# Side-chain swaps in a minibinder for a transposase IS200-like protein

The target was a transposase IS200-like domain-containing protein from Bacteria candidate phyla.

Target sequence: MTQQHFEQQGIFHVTTNAKQKIPWLTWTGVPEILINNLWMTRNLYHAEVYAFCILPDHMHVVLRPGEKGLSRFIQSFKSHSMKDINMLRPPVAESRDSPLQADPISFPLSWQKGFHDEKIETDDQRENVLAYVRCNAWRHGLVNNPNDWSWSSVHFSRMIDPVEIW

Starting binder sequence: MDEEEKEIRKQLDEWKKEFIKLIKKIAKENGFELGPEEIAEFLLMLELGEPKPTNEKIKLVLESKDEELLKQIEKYFELKEKLR

Modelled complex:
Amino acid sequence: MTQQHFEQQGIFHVTTNAKQKIPWLTWTGVPEILINNLWMTRNLYHAEVYAFCILPDHMHVVLRPGEKGLSRFIQSFKSHSMKDINMLRPPVAESRDSPLQADPISFPLSWQKGFHDEKIETDDQRENVLAYVRCNAWRHGLVNNPNDWSWSSVHFSRMIDPVEIW
Amino acid sequence: MDEEEKEIRKQLDEWKKEFIKLIKKIAKENGFELGPEEIAEFLLMLELGEPKPTNEKIKLVLESKDEELLKQIEKYFELKEKLR
């Protein structure tokens, strides 16, 4: 039997980036894999995820990481999401001279090492971060209306935890 | 926890590889191809527990009533329950 410590580690706003800002997070099929993996990691770590926004070259997540801590959560999410992405969109040997290139992805995709995090400790921080994450694609000029960005957690209410349990 | 959870995660990874092969095979048998977006959408819809998909290609794969497909979907939900 696994023994777990019931220590609360707080709630964090995390930003994680594609390596070299290559905008692969919104390539066909990738956002769905990221959302599914975020939910699976939430379940595995008994965490809670309150919001996310997936942008072409980075993503934001607001979460309580569970008993193993934030770094383990993010490491697991990044590792398994990349494994699933490679299953769906396998990299092929790079050659522009090869007439047998069958897959448009010509190099391995990867996350930038590390991540940025900010602990959320007050109600004002909570409100500001949730608004920031929910509107982030609009703030980056990707859409004219925040609700038009498909890869925001506002469209995936069944894949996030209600803010009320925060 | 670590070894049991690693084993369940390994089984889910193996399941995904076989499931992707299977649905691609079923699609080909029915005269069409599944691309990355349909495959990713299929997996997301299983996680959401959607009773009926809106994507026509996913719907056609389910309507094939392939016995191995139904078995693999059931296996997915069994593996998912172990993570709760």

All structures and binding outcomes here were computed by a predictive model, and none was measured experimentally.

## Trial 1: p.Leu12Lys and p.Asp13Gly

In binder helix 1, Leu12 rested on target Met40, while Asp13 formed a salt bridge with target Lys83, close to target Asp84. The swaps brought a large predicted loss and were dropped. The binder could no longer be placed reliably. Losing a hydrophobic contact, a charge pair or both may have been responsible.

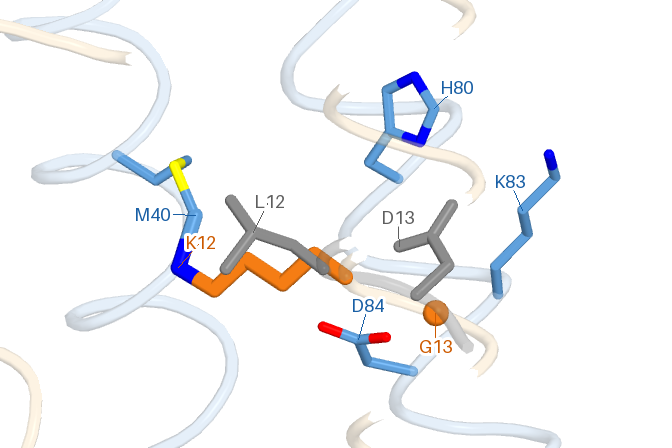
The p.Leu12Lys and p.Asp13Gly swaps, with old side chains gray, new ones orange, and target Met40, His80, Lys83 and Asp84 blue. Throughout, dashed lines are the polar contacts of just the one model drawn; the discussion ignores those that don't recur across predictions.

## Trial 2: p.Lys17Ile

Binder Lys17, in helix 1, lay against target Met87. Predicted binding was sharply reduced, so lysine stayed. No dependable bound arrangement emerged, leaving no contacts to explain why isoleucine fared so poorly.

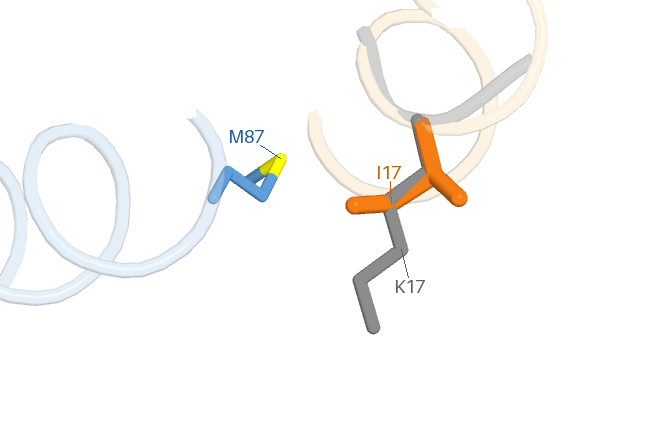
The p.Lys17Ile variant overlaid on the earlier pose, beside target Met87.

## Trial 3: p.Met1Glu

Met1, at the binder's amino terminus, contacted target Lys68. The predicted effect was positive, and this variant became the parent sequence. Glu1 only grazed target Arg72, while binder Leu44 gained contact with target Ile35. An acidic residue may have suited these basic surroundings.

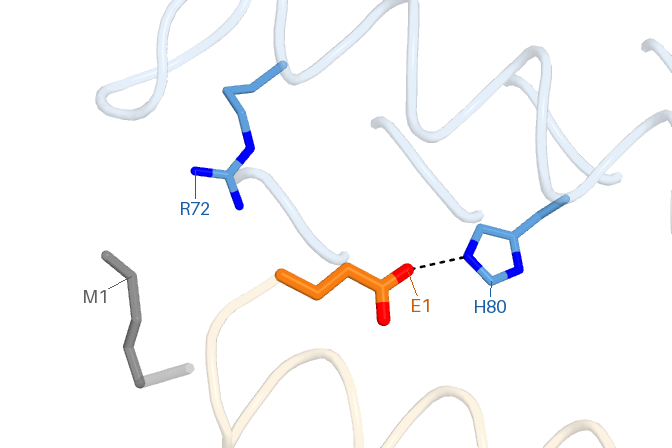
The p.Met1Glu swap near target Arg72 and His80, with the old binder overlaid on the new pose.

## Trial 4: p.Asp2Arg and p.Leu12Trp

Binder Asp2, in the opening loop, brushed target Arg72, and Leu12 sat on target Met40. The pair was computed to be unfavorable and was discarded. Arg2 put a positive charge near Arg72, Trp12 stayed on Met40, and binder Ile20 reached target Met87 as binder Leu44 left target Ile35. Charge repulsion or the larger ring could have contributed.

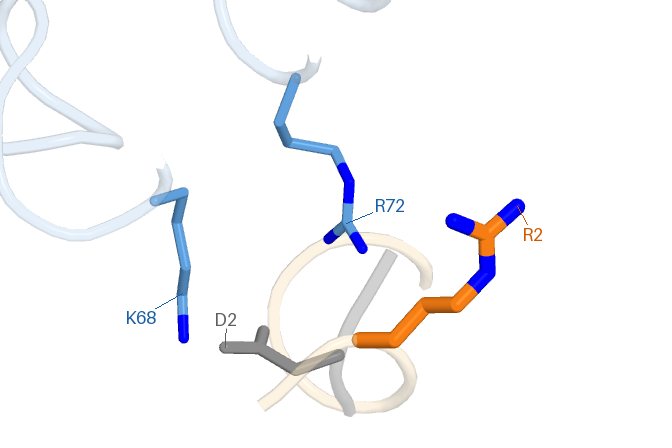
The p.Asp2Arg swap with target Lys68 and Arg72.

## Trial 5: p.Ile8Asp and p.Leu48Tyr

Binder Ile8, in helix 1, touched target Leu44. In helix 2, Leu48 met target Met159 and made a backbone hydrogen bond to target Arg158. The swaps were expected to hurt, and neither was kept. Tyr48 lay against target Phe156, Arg158 and Met159, but Asp8 found no lasting partner. Binder Glu5 also lost target Tyr45 and Ser76, and binder Arg9 its bond to target Thr41, suggesting that a charge at a hydrophobic site unsettled helix 1.

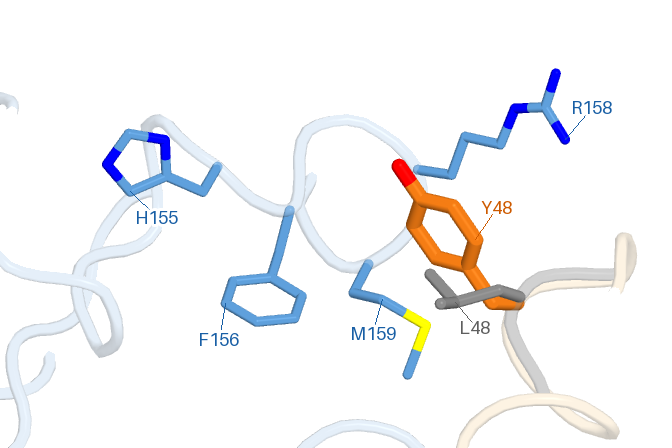
The p.Leu48Tyr swap with target His155, Phe156, Arg158 and Met159.

## Trial 6: p.Asp2Asn and p.Leu43Met

Binder Asp2 made glancing contact with target Arg72, as did Leu43, in helix 2, with target Asn36. The predicted effect was strongly negative, and the parent sequence stood. The variant's placement was uncertain, and such faint original contacts did not explain the loss.

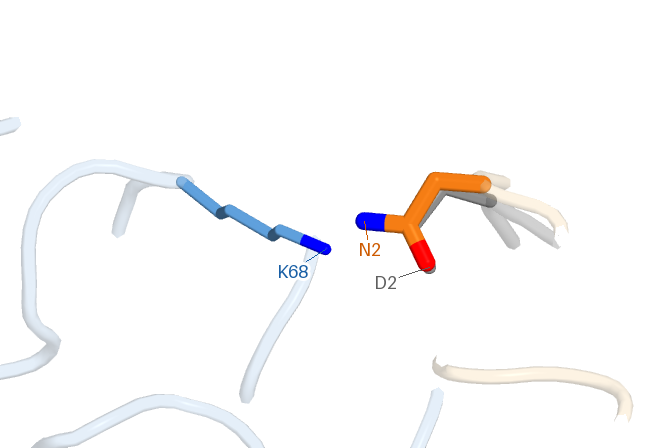
The p.Asp2Asn swap beside target Lys68.

## Trial 7: p.Glu37Arg and p.Leu83Val

Binder Glu37, in helix 2, touched target Thr28, and Leu83, in helix 4, covered target Met40, Asn43 and Leu44. Predicted binding was improved, and both swaps were carried forward. Both positions kept those partners, and Arg37 added a salt bridge to target Glu32. Binder Ile20 gained target Met87, while binder Leu44 and Glu47 lost target Ile35 and Met159, respectively. Better charge matching was a plausible cause, although neither swap was tested alone.

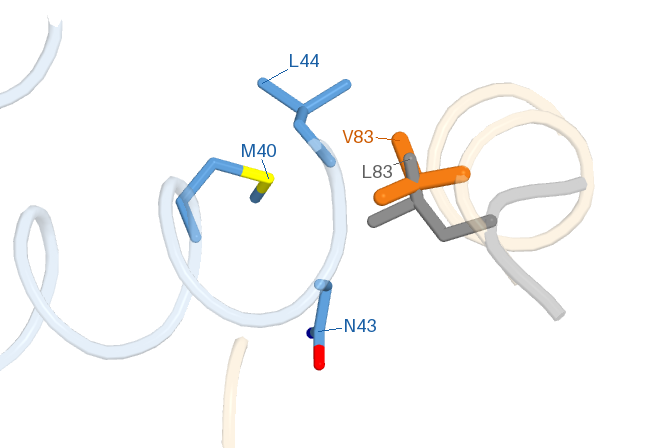
The p.Leu83Val swap with target Met40, Asn43 and Leu44.

## Trial 8: p.Asp2Trp and p.Val83Lys

Binder Asp2 now formed a salt bridge with target Lys68, and Val83 rested on target Met40, Asn43 and Leu44. A large predicted loss ruled the pair out. Trp2 touched Lys68 without pairing charges, and binder Lys83 retained only target Leu44. The broken bridge and the charge on a largely nonpolar patch may both have been costly.

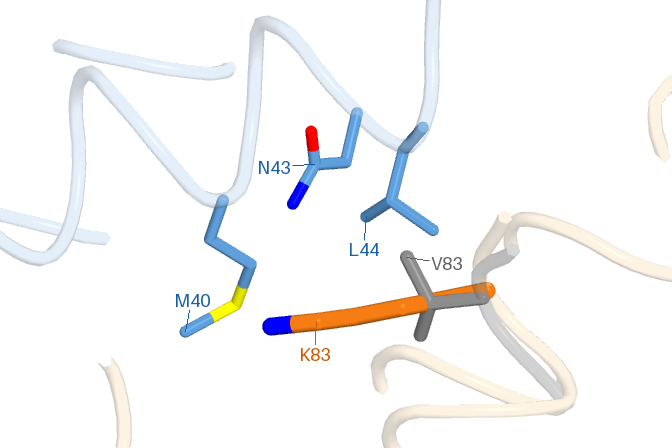
The p.Val83Lys swap with target Met40, Asn43 and Leu44.

## Trial 9: p.Arg9His

Binder Arg9, in helix 1, hydrogen-bonded to target Thr41 and Ser76 and leaned on target Leu44 and His80. Predicted binding was essentially unchanged, so arginine remained. His9 preserved the packing without the hydrogen bonds, while binder Glu5 gained contact with target Leu44 and a salt bridge to target Arg72. Either those bonds mattered little or the new contacts compensated.

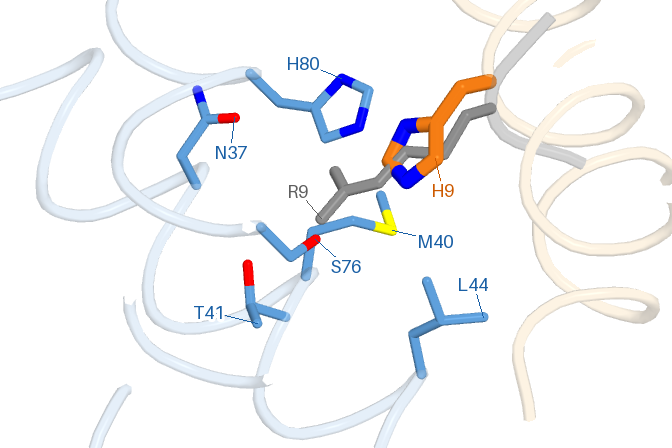
The p.Arg9His swap with target Thr41, Leu44, Ser76 and His80.

## Trial 10: p.Arg37Gln

Binder Arg37 touched target Thr28 and paired with target Glu32. The swap was computed to be about neutral and was not adopted. Gln37 stayed on Thr28 and hydrogen-bonded to Glu32 and the backbone of target Gly29. A neutral hydrogen-bond donor apparently served as well as a positive charge.

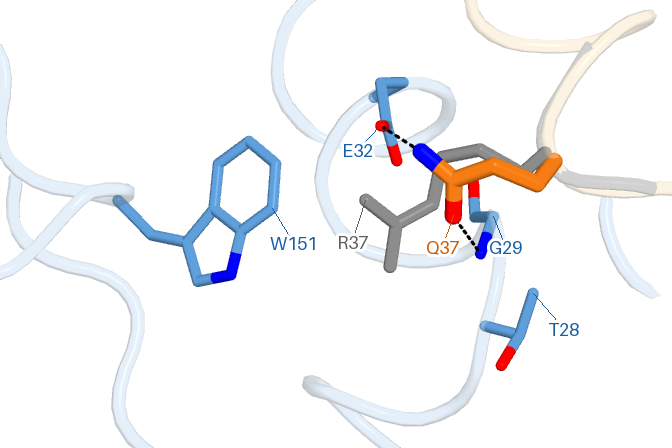
The p.Arg37Gln swap with target Thr28, Gly29 and Glu32.

## Trial 11: p.Pro36Ala and p.Tyr76Arg

Binder Pro36, in helix 2, skimmed target Thr28, Gly29 and Leu88, and Tyr76, in helix 4, scarcely reached target Met40. The result was a predicted gain, and both swaps entered the parent sequence. Ala36 and Arg76 made the same marginal contacts, so the interface offered no clear reason.

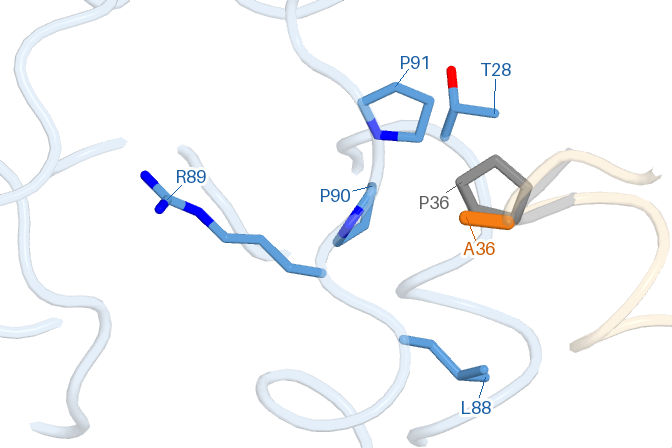
The p.Pro36Ala swap with target Thr28, Leu88, Arg89 and Pro90.

## Trial 12: p.Leu12Ile

Binder Leu12 still rested on target Met40. The predicted effect was negligible, and leucine was retained. Ile12 held the same contact, and binder Arg9 added a hydrogen bond to target His80. The site seemed to accept either branching pattern in a hydrophobic residue of this size.

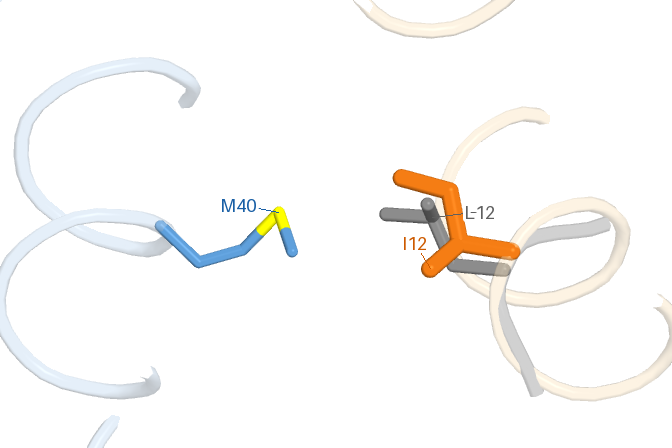
The p.Leu12Ile swap beside target Met40.

## Trial 13: p.Arg9Tyr and p.Glu47Ala

Binder Arg9 bonded to target Thr41 and Ser76 and touched target Leu44 and His80. Glu47, in helix 2, lay against target Asn36 and Trp39. Together the swaps were expected to help, and both were kept.

Tyr9 packed against target Met40, Leu44 and His80, and Ala47 made a backbone hydrogen bond to Trp39. Binder Leu43 gained a backbone bond to Asn36, binder Leu44 regained target Ile35, and binder Leu48 shifted its packing from target Arg158 to Trp39. The ring may have covered the nonpolar patch better, and alanine may have let helix 2 settle closer, but their contributions could not be separated.

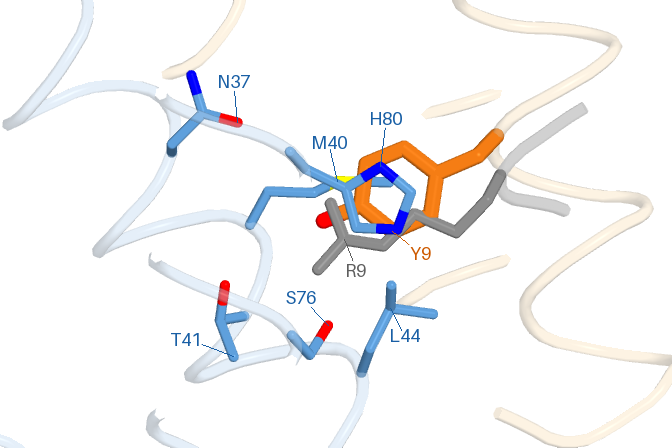
The p.Arg9Tyr swap with target Met40, Thr41, Leu44, Ser76 and His80.

## Trial 14: p.Asp2Asn and p.Leu44Ile

Binder Asp2 paired with target Lys68, while binder Leu44, in helix 2, contacted target Glu32, Ile35 and Asn36. The combination was computed to be highly unfavorable and was rejected. Asn2 hardly reached Lys68, and Ile44 traded Ile35 for target Met159. Binder Ile20 gained target Met87, but binder Glu1, Tyr9 and Ala40 lost contacts with target His80, Met40 and Gly29, respectively. The missing charge or altered branching may have shifted both helices.

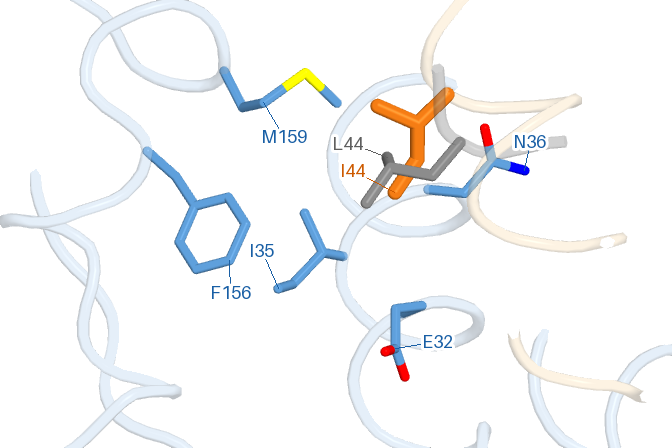
The p.Leu44Ile swap with target Glu32, Ile35, Asn36 and Met159.

## Trial 15: p.Ala40Lys

Binder Ala40, in helix 2, sat against target Gly29 and Ile33. Predicted binding was greatly reduced, and alanine stayed. The model found no convincing complex, probably because a long, charged side chain could not fit where a methyl group had.

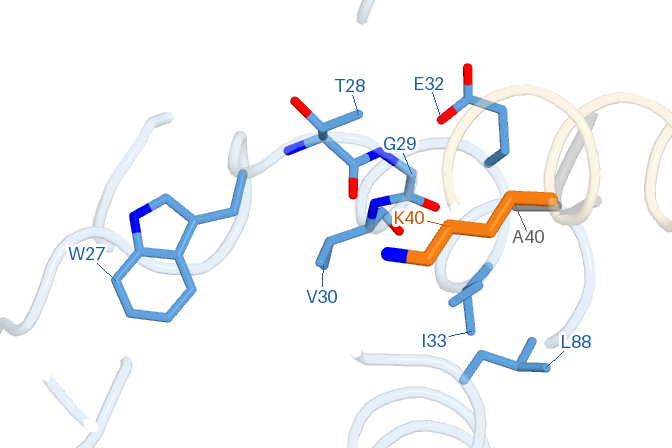
The p.Ala40Lys variant overlaid on the earlier pose, with target Gly29, Glu32, Ile33 and Leu88.

## Trial 16: p.Glu5Gln and p.Lys16Met

In helix 1, binder Glu5 touched target Leu44 and Tyr45 and hydrogen-bonded to target Tyr45 and Ser76. Binder Lys16 formed a salt bridge with target Asp84 and met target Met87. The predicted effect was negative, leaving the parent sequence in place.

Gln5 still touched Tyr45 but bonded to target Lys68 instead, and Met16 contacted Asp84 and Met87 without the bridge. Binder Glu1 gained a bond to Ser76, binder Tyr9 lost target Met40, binder Leu43 lost its bond to target Asn36, and binder Leu48 moved from target Trp39 back to Arg158. Either lost charge may have helped position the binder.

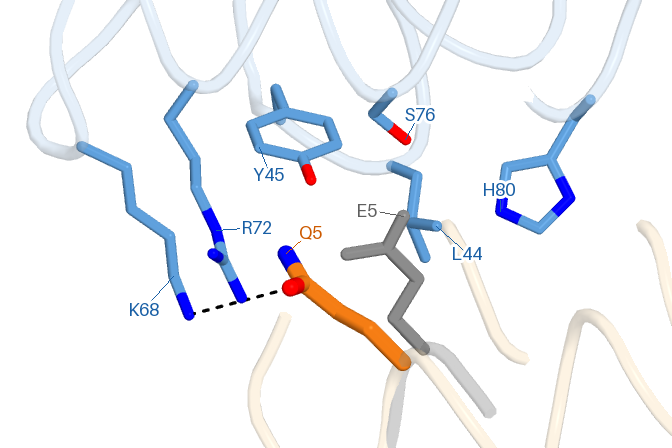
The p.Glu5Gln swap with target Leu44, Tyr45, Lys68 and Ser76.

## The accumulated swaps

The best design came from trial 13 and carried p.Met1Glu, p.Arg9Tyr, p.Pro36Ala, p.Glu37Arg, p.Glu47Ala, p.Tyr76Arg and p.Leu83Val. It showed a large predicted gain over the start, with a confidently modelled interface.

Final binder sequence: EDEEEKEIYKQLDEWKKEFIKLIKKIAKENGFELGAREIAEFLLMLALGEPKPTNEKIKLVLESKDEELLKQIEKRFELKEKVR

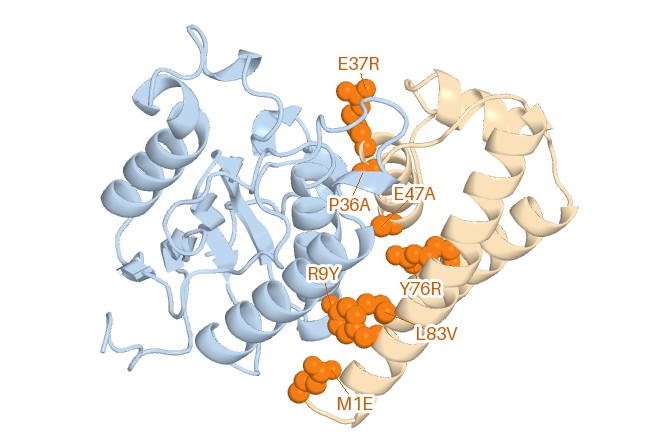
The final complex, with the target pale blue, the binder pale orange, and side chains that differ from the start as orange spheres.

The predictions favored covering the target's Met40 and Leu44 patch with largely nonpolar binder residues: Ile8, Tyr9, leucine or isoleucine at 12, and an aliphatic residue at 83. Around these, they favored binder Asp2, Asp13 and Lys16 pairing with target Lys68, Lys83 and Asp84, binder Glu5 bonding to target Tyr45 and Ser76, and glutamate at binder position 1.

Along binder helix 2, the preferred pattern was arginine or glutamine at 37 near target Glu32, a small Ala40 against target Gly29 and Ile33, leucine at 44 reaching target Ile35, and Ala47 and Leu48 against target Trp39.

The clearest swaps to avoid, each a large predicted loss on its own, were p.Ala40Lys and p.Lys17Ile. The predictions also disfavored every variant that replaced binder Asp2 or put a charge at binder position 8, 12 or 83, although those lessons rested entirely on paired swaps.